Antibody variants against the glycine cleavage system H protein

The target was the glycine cleavage system H protein of Carboxydothermus hydrogenoformans: MSVVPKDLKYSREHEWIKVDGNIGIIGITDFAQKSLGDIVFIELPGVGDEISAGDSFGVVESVKAASDLYAPVSGKVVEVNEEVIESPQLVNEDPYGKGWMIKVEISNEAELDELLSPEDYEKLLEEEGE

The starting antibody Fv, numbered sequentially along each chain, was: VH: EVQLVESGGGLVQPGGSLRLSCAASGFISRHDIMNWVRQAPGKGLEWVGQIQHKPKGYTTHYAESVKGRFTISRDDSKNSLYLQMNSLKTEDTAVYYCARQSNIFGIVGLYWGQGTTVTVSS VL: DIVMTQTPLSLSVTPGQPASISCKSSQSLLDEFGNTLLNWVLQKPGQSPQRLIYEASKRDSGVPDRFSGSGSGTDFTLKISRVEAEDVGVYYCMQDFELITFGQGTKLEIK

The two are predicted to dock like this:
């Protein structure tokens, strides 16, 4: 039902991370954007901000709910997707592509080992009734 | 599926203390709000208190009937919820349930354990 | 505290007949997004509670369509279109708008 790319890692809070060297690209999953419905507002940190794994790094708001965005890893924000701030529906349309949210320089690579593989994330979705 | 199992109930004298535990068989999300709910014999459900998730600072709230006597804590690394009950009264006699409120991007769940019995009697 | 008031407190129903339970809240349960945070919970004899309805009218997974919830603001109703023997238990309305509070419960019995 939900799309789960095989080249990513996942949090139990439905954020994804794509690792490229010491840089992590972060967004929310197809399941998360479907669950939210039409996204109308996104607030993200600034370049240079520090984030800690498990803490909120931003807010997403849809027509039916607002939710915090939780960091899958600790790091320093090196890039923010201004396009999704101006056009939040991009997260609905392309959650793994144009819907990316932030890029971070990963400060603790051990935290990646606590994330779910695509297979384990698919299993989580089955347990949650997806 | 995640199951919730309460333990630590028993017989205790008025003025005594007990510590209840609630263990989850799987992971508890950082979005989950954890609650204690009790049911006195032959009576309805009564909310006891809750503990917020980590991003909200694990703040706690209590029903007036237990405030100052009961303390809720959680340990997310052990997927566990706790209820410390002090200065117990006979009216605290009940089955105690843990209840998990999940909210995953607008999808709200509510899950209950099987309960553990506390009897406060001389 | 939000007070939840249920009526009736007891029902005795012939199998196959409808049943209706009313719940009133002391304040609106409508959140800023238009969701109504009212739940219906069933406790069958000897069992833990289980949720039937959330957001006033949405059935939880696996709940038969003979259960329906309605209402808005402060006045809510649970209906069972055709009561079956397995529906025996105590029904609670429950708000989760501000913390949690329960109604007194409605005991459903089969005649």
């Amino acid at each position: 039902m939900s799309v789960v790319p095989k080249d990513l890692k996942y949090s139990r809070e439905h954020e994804w991370i794509k690792v490229d060297g010491n840089i992590g690209i972060i967004g929310i999953t197809d399941f998360a954007q479907k669950s939210l419905g039409d996204i109308v507002f996104i607030e993200l940190p600034g370049v240079g901000d520090e984030i800690s794994a498990g803490d909120s790094f931003g807010v997403v708001e849809s027509v039916k709910a607002a939710s915090d965005l939780y960091a899958p890893v600790s790091g320093k924000v090196v890039e923010v997707n201004e396009e999704v701030i101006e056009s939040p529906q991009l997260v609905n349309e392309d959650p793994y592509g144009k819907g990316w949210m932030i890029k971070v320089e990963i400060s603790n690579e051990a935290e990646l080992d606590e994330l779910l593989s695509p297979e384990d994330y698919e299993k989580l979705l089955e347990e949650e009734g997806e | 599926e995640v199951q919730l199992v309460e333990s630590g109930g028993g017989l205790v004298q008025p003025g005594g203390s007990l510590r209840l535990s609630c263990a989850a068989s799987g992971f508890i999300s950082r979005h989950d709000i954890m609650n204690w709910v009790r049911q006195a014999p032959g009576k309805g459900l009564e909310w006891v208190g809750q503990i917020q998730h980590k991003p909200k600072g694990y703040t706690t709230h209590y029903a007036e009937s237990v405030k100052g006597r009961f303390t809720i804590s959680r340990d997310d690394s052990k997927n566990s919820l706790y209820l410390q009950m002090n200065s117990l009264k006979t009216e605290d006699t009940a089955v105690y349930y843990c209840a998990r409120q999940s909210n995953i991007f607008g999808i709200v769940g509510l899950y209950w354990g099987q309960g553990t019995t506390v009897t406060v009697s001389s | 505290d939000i007070v939840m008031t249920q009526t009736p407190l007891s029902l005795s129903v012939t199998p196959g007949q409808p049943a209706s339970i009313s719940c009133k809240s002391s304040q609106s349960l409508l959140d800023e997004f238009g969701n109504t945070l009212l739940n219906w919970v069933l406790q069958k004899p000897g069992q833990s509670p289980q949720r039937l309805i959330y957001e006033a009218s949405k059935r939880d997974s696996g709940v038969p369509d003979r259960f329906s919830g309605s209402g808005s603001g402060t006045d809510f109703t649970l209906k069972i279109s055709r009561v079956e023997a397995e529906d025996v238990g105590v029904y609670y309305c429950m708000q989760d708008f501000e913390l949690i509070t329960f109604g007194q419960g409605t005991k459903l019995e089969i005649k």

Nothing here was measured; all structures and outcomes are computed predictions.

Round 1. Heavy-chain glycine 106 to tyrosine changed a CDR-H3 residue that had no lasting contact with the target. Computed binding went up, and the substitution was kept. The tyrosine lay against target Leu36, Lys64 and Ala65, while its backbone and that of heavy-chain Phe105 formed hydrogen bonds to target Ser35. The ring probably filled empty space, and replacing a flexible glycine may also have steadied the loop.

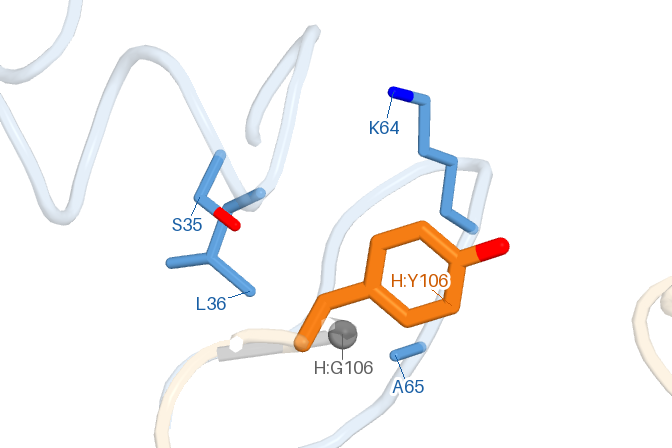
Heavy-chain glycine 106 to tyrosine, with the old residue gray, the new one orange, and target Ser35, Leu36, Lys64 and Ala65 blue. Dashes in these pictures mark polar contacts in a single prediction; the text goes by what most predictions agree on, which may be fewer bonds.

Round 2. Heavy-chain proline 55 to leucine altered a CDR-H2 position that also lacked a steady contact. This raised computed binding and was carried forward. The leucine reached target Ser56, Asp68 and Tyr70, suggesting that a longer nonpolar side chain could cover surface beyond the reach of proline's compact ring.

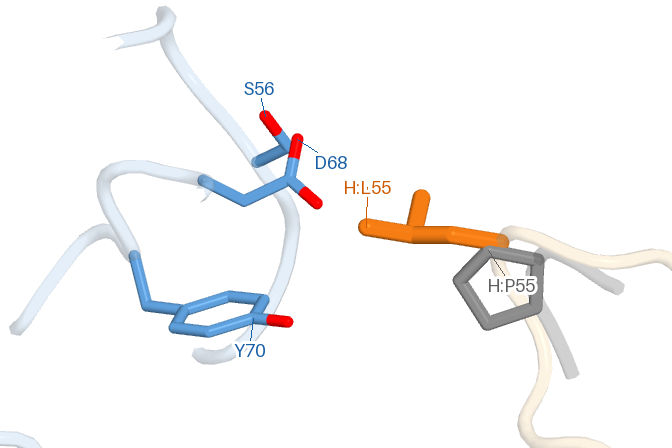
Heavy-chain proline 55 to leucine, beside target Ser56, Asp68 and Tyr70.

Round 3. Heavy-chain isoleucine 28 to valine and arginine 30 to isoleucine came together in CDR-H1, where the old residues touched target Arg12 and Gly54, respectively. Computed binding rose, and both stayed. The new residues only grazed target Arg12 and Glu13, and heavy-chain His31 lost a hydrogen bond to that glutamate. However, heavy-chain Phe27 now rested on target Leu116, Lys123 and Leu124. The benefit may have come indirectly through that ring, with neither substitution separately creditable.

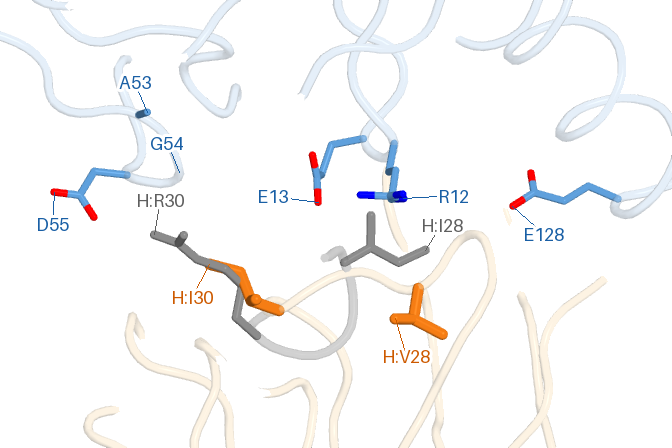
Heavy-chain isoleucine 28 to valine and arginine 30 to isoleucine, near target Arg12, Glu13 and Gly54.

Round 4. Heavy-chain phenylalanine 105 to serine replaced a CDR-H3 ring nestled among target His14, Glu15, Ile28, Ala32, Leu36, Val60, Ser67 and Leu69. Computed binding fell steeply, so phenylalanine remained. The serine made only a hydrogen bond to the backbone of target Ala66, presumably leaving this largely hydrophobic pocket unfilled. The salt bridge from heavy-chain Lys54 to target Asp55 also disappeared.

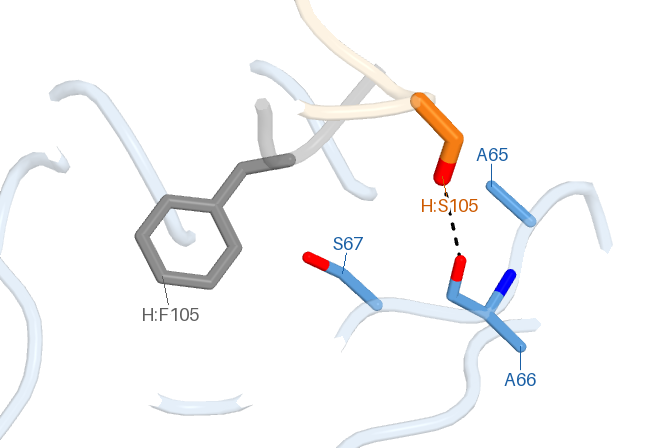
Heavy-chain phenylalanine 105 to serine near target Ala65, Ala66 and Ser67, with the old binder overlaid on the new pose.

Round 5. Heavy-chain tyrosine 106 to glycine was paired with light-chain phenylalanine 33 to tyrosine in CDR-L1. Both old rings touched target Lys64 and Ala65, the first also meeting Ser35 and the second Ala66. Computed binding went down, and neither was kept. The glycine merely brushed target Ser67, and heavy-chain Phe105 lost its backbone hydrogen bond to target Ser35, while light-chain Tyr33 gained a hydrogen bond to target Glu61. Losing the heavy-chain ring seemed the likelier cause, though this round alone could not show it.

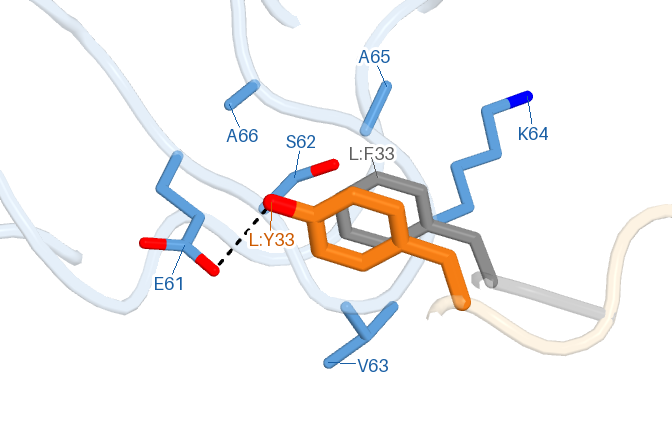
Light-chain phenylalanine 33 to tyrosine, with target Glu61 through Ala66.

Round 6. Light-chain phenylalanine 33 to tyrosine was made alone, at the ring touching target Lys64, Ala65 and Ala66. Computed binding hardly moved, and the best design so far stood. The hydrogen bond to target Glu61 formed again, perhaps only repaying the cost of drawing polar groups out of water. This pointed to the glycine as the source of the previous drop.

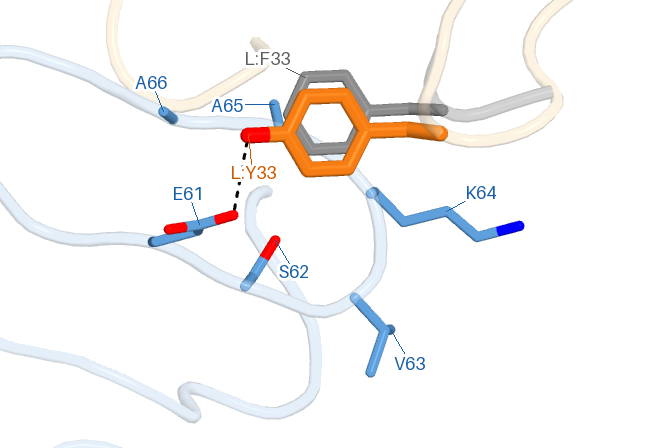
Light-chain phenylalanine 33 to tyrosine, beside target Glu61, Lys64 and Ala65.

Round 7. Heavy-chain histidine 31 to asparagine changed a CDR-H1 residue that lay against target Glu13 and Tyr70 and hydrogen-bonded to the backbone of target Gly54. A large fall in computed binding followed, and histidine was retained. Asparagine kept only the Tyr70 contact, and heavy-chain Phe105 and Tyr106 lost their backbone bonds to target Ser35. Histidine's combination of a flat ring and hydrogen-bonding nitrogens may have helped seat the wider interface.

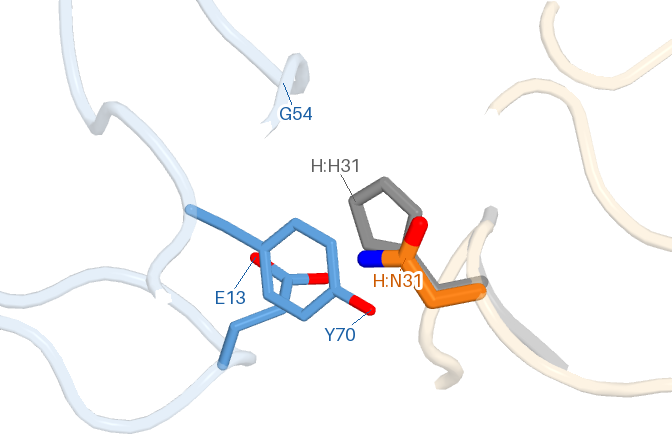
Heavy-chain histidine 31 to asparagine, with target Glu13, Gly54 and Tyr70.

Round 8. Heavy-chain tyrosine 106 to glutamate exchanged the ring lying on target Ser35, Lys64 and Ala65 for an acid. Computed binding dropped sharply, and the variant was set aside. It had no reliable predicted placement, so its contacts could not be read. Despite the nearby lysine, a negative charge was apparently no replacement for a broad aromatic surface.

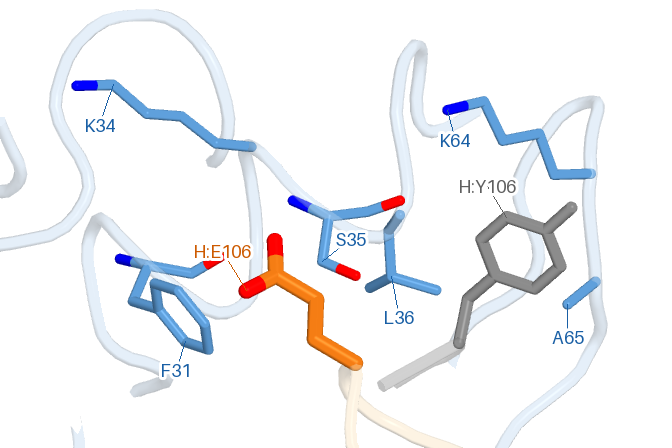
Heavy-chain tyrosine 106 to glutamate, overlaid on the earlier pose near target Ser35, Leu36, Lys64 and Ala65.

Round 9. Heavy-chain serine 29 to arginine accompanied heavy-chain histidine 31 to tryptophan. The serine had hydrogen-bonded to target Glu13, and the histidine had touched target Glu13, Gly54 and Tyr70. The pair sent computed binding far down and was discarded. How the antibody sat was now uncertain. Larger side chains may have crowded this patch, but their effects could not be separated.

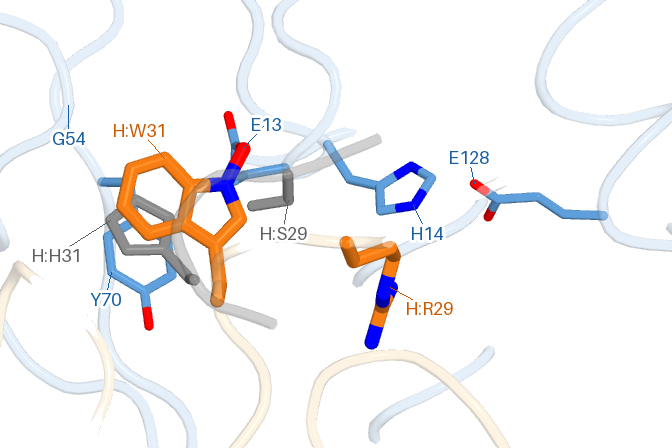
Heavy-chain serine 29 to arginine and histidine 31 to tryptophan, near target Glu13, Gly54 and Tyr70.

Round 10. Heavy-chain glycine 26 to tyrosine added a side chain where CDR-H1 only skimmed target Arg12. Computed binding went up, making this the best design so far. The tyrosine settled against target Arg12 and Leu116, its backbone hydrogen-bonding to the arginine. Elsewhere in the heavy chain, Phe27 reached target Asp120, His31 regained its bond to target Glu13, and Arg100 formed a salt bridge with target Glu128. The ring probably extended the interface and helped position its neighbours.

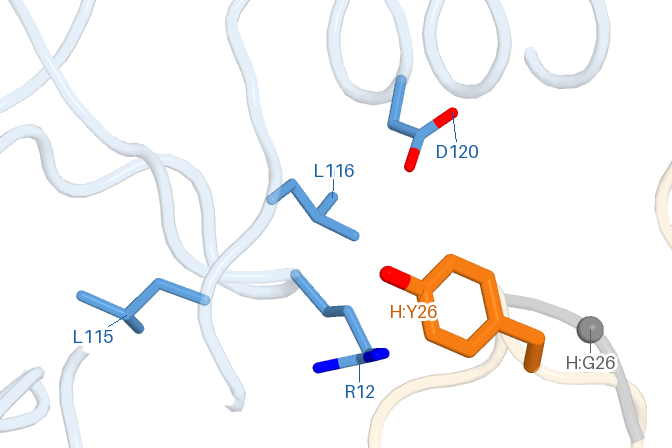
Heavy-chain glycine 26 to tyrosine, with target Arg12, Leu115, Leu116 and Asp120.

Round 11. Light-chain phenylalanine 33 to tyrosine was tried on this new background, where the ring touched target Glu61, Lys64, Ala65 and Ala66. Computed binding was essentially unchanged, and phenylalanine stayed. Tyrosine again bonded to Glu61 and gave up Ala66, apparently an even trade.

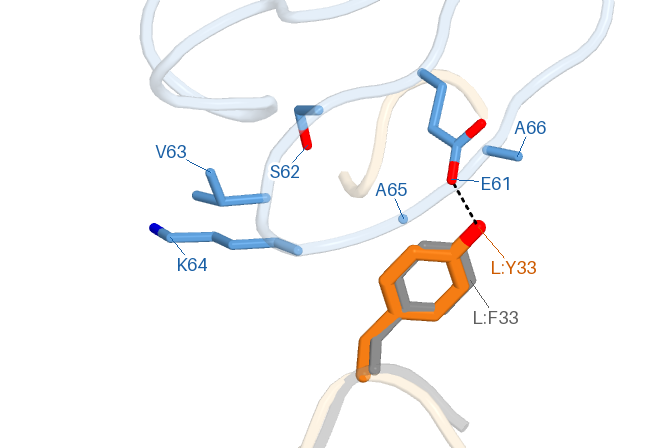
Light-chain phenylalanine 33 to tyrosine, near target Glu61, Lys64, Ala65 and Ala66.

Round 12. Heavy-chain histidine 31 to lysine replaced the ring that now hydrogen-bonded to target Glu13 and Gly54 and leaned on target Tyr70. Computed binding went down a long way, and lysine was rejected. No dependable arrangement of the complex emerged. A positive charge might seem suited to the glutamate, but a flexible chain probably could not reproduce histidine's shape and bonding geometry.

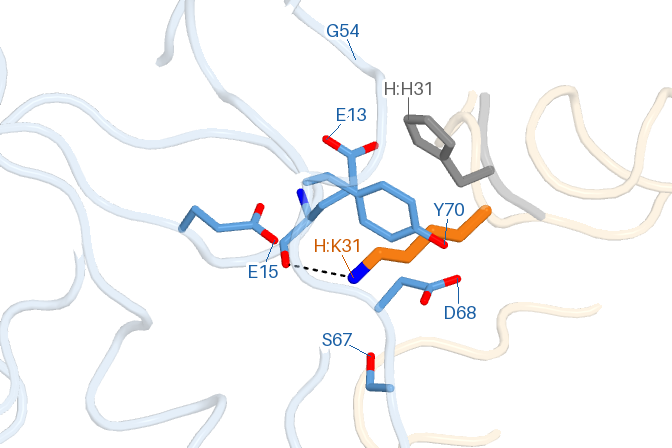
Heavy-chain histidine 31 to lysine, beside target Glu13, Gly54 and Tyr70.

Round 13. Heavy-chain isoleucine 104 to threonine put a smaller, polar residue at a CDR-H3 position touching target Glu13. The result was far lower computed binding, so isoleucine remained. The variant could not be placed with confidence, and the modest original contact did not explain so large a loss. Isoleucine may have supported the loop beside heavy-chain Phe105.

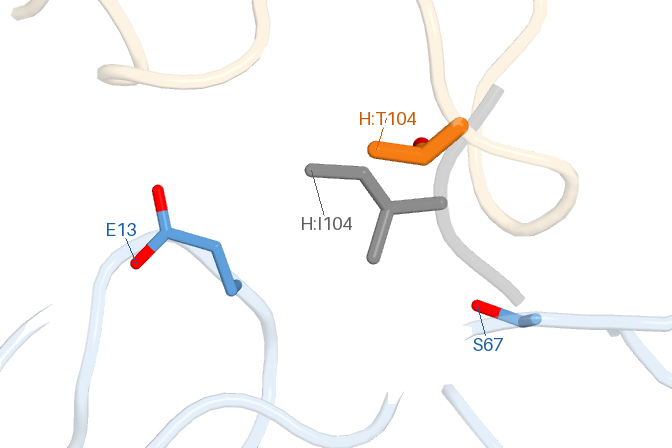
Heavy-chain isoleucine 104 to threonine, with target Glu13 and Ser67.

Round 14. Heavy-chain tyrosine 26 to arginine was combined with heavy-chain isoleucine 107 to tryptophan. The tyrosine had rested on target Arg12 and Leu116, and the CDR-H3 isoleucine on target His14, Phe31 and Ser35. Computed binding fell heavily, and neither went forward. The new contacts were unresolved. Repulsion between arginines or crowding by tryptophan could each have contributed.

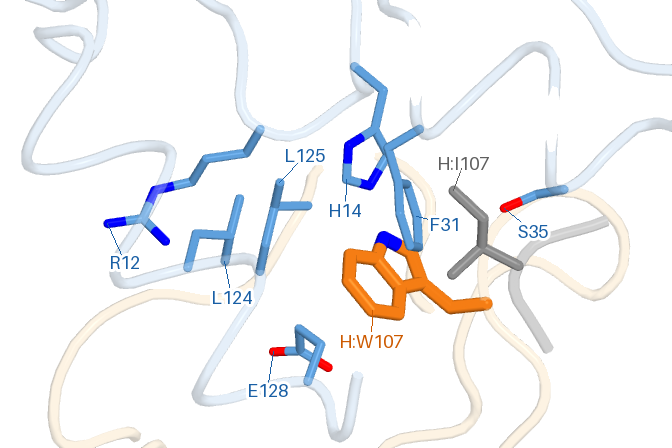
Heavy-chain isoleucine 107 to tryptophan, near target His14, Phe31 and Ser35.

Round 15. Heavy-chain phenylalanine 105 to glutamine returned to the ring in the pocket lined by target Ile28, Ala32, Leu36, Val60 and Leu69. Computed binding dropped far below that of the best design so far, which was retained. Glutamine hydrogen-bonded to target Glu15 and the Glu13 backbone and still touched Ala32 and Leu36, but lost Ile28, Val60 and Leu69. The new polar bonds seemingly could not compensate for lost hydrophobic burial.

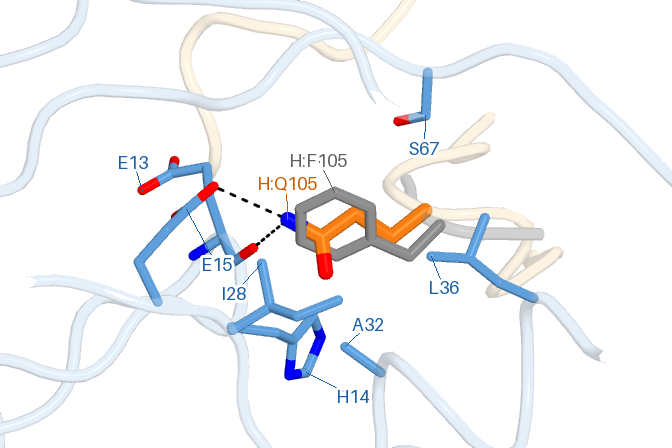
Heavy-chain phenylalanine 105 to glutamine, with target Glu13, Glu15, Ile28, Ala32 and Leu36.

Round 16. Heavy-chain phenylalanine 105 to asparagine swapped the same pocket-filling ring for a shorter amide. Computed binding went down greatly, and the substitution was dropped. The prediction settled on no trustworthy position for the antibody. Like serine and glutamine, asparagine was probably too small and polar for the pocket.

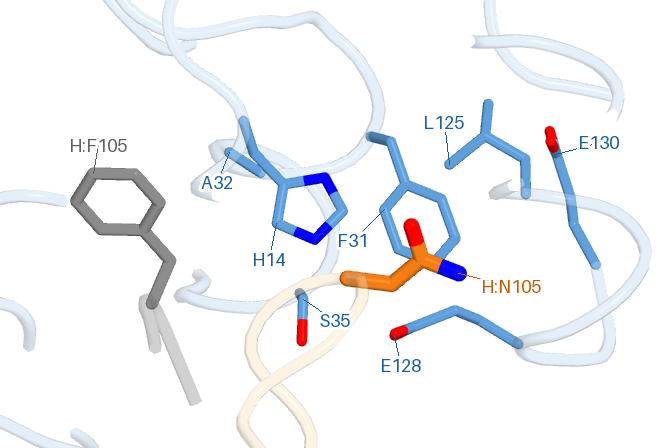
Heavy-chain phenylalanine 105 to asparagine, overlaid on the earlier pose near target His14, Phe31, Ala32 and Ser35.

The best design overall came from round 10, with computed binding far above the start. It carried heavy-chain glycine 26 to tyrosine, isoleucine 28 to valine, arginine 30 to isoleucine, proline 55 to leucine and glycine 106 to tyrosine.

Its sequence was: VH: EVQLVESGGGLVQPGGSLRLSCAASYFVSIHDIMNWVRQAPGKGLEWVGQIQHKLKGYTTHYAESVKGRFTISRDDSKNSLYLQMNSLKTEDTAVYYCARQSNIFYIVGLYWGQGTTVTVSS VL: DIVMTQTPLSLSVTPGQPASISCKSSQSLLDEFGNTLLNWVLQKPGQSPQRLIYEASKRDSGVPDRFSGSGSGTDFTLKISRVEAEDVGVYYCMQDFELITFGQGTKLEIK

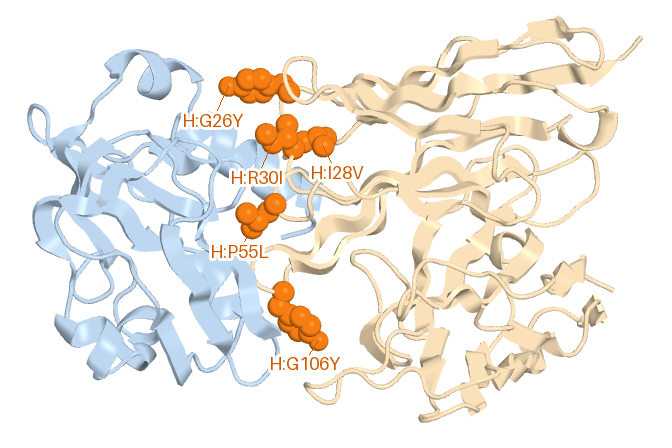
The final complex, with the target pale blue, the binder pale orange, and side chains differing from the start as orange spheres.

Against this target, the predictions favored heavy-chain Phe105 in the hydrophobic pocket, flanked by nonpolar Ile104 and aromatic Tyr106, with heavy-chain His31 bridging target Glu13, Gly54 and Tyr70. They also favored added packing from heavy-chain Tyr26 and Leu55, and the heavy-chain Val28 and Ile30 pair, which accompanied Phe27 settling onto a target helix. Light-chain position 33 accepted phenylalanine or tyrosine about equally. On the heavy chain, they argued against small or polar replacements at 104 and 105, glycine or glutamate at 106, and exchanging histidine at 31. Arginine at 26 or 29 and tryptophan at 31 or 107 were disfavored only as tested, in pairs. Overall, predicted binding gained more from well-fitting rings and nonpolar side chains than from extra side-chain hydrogen bonds.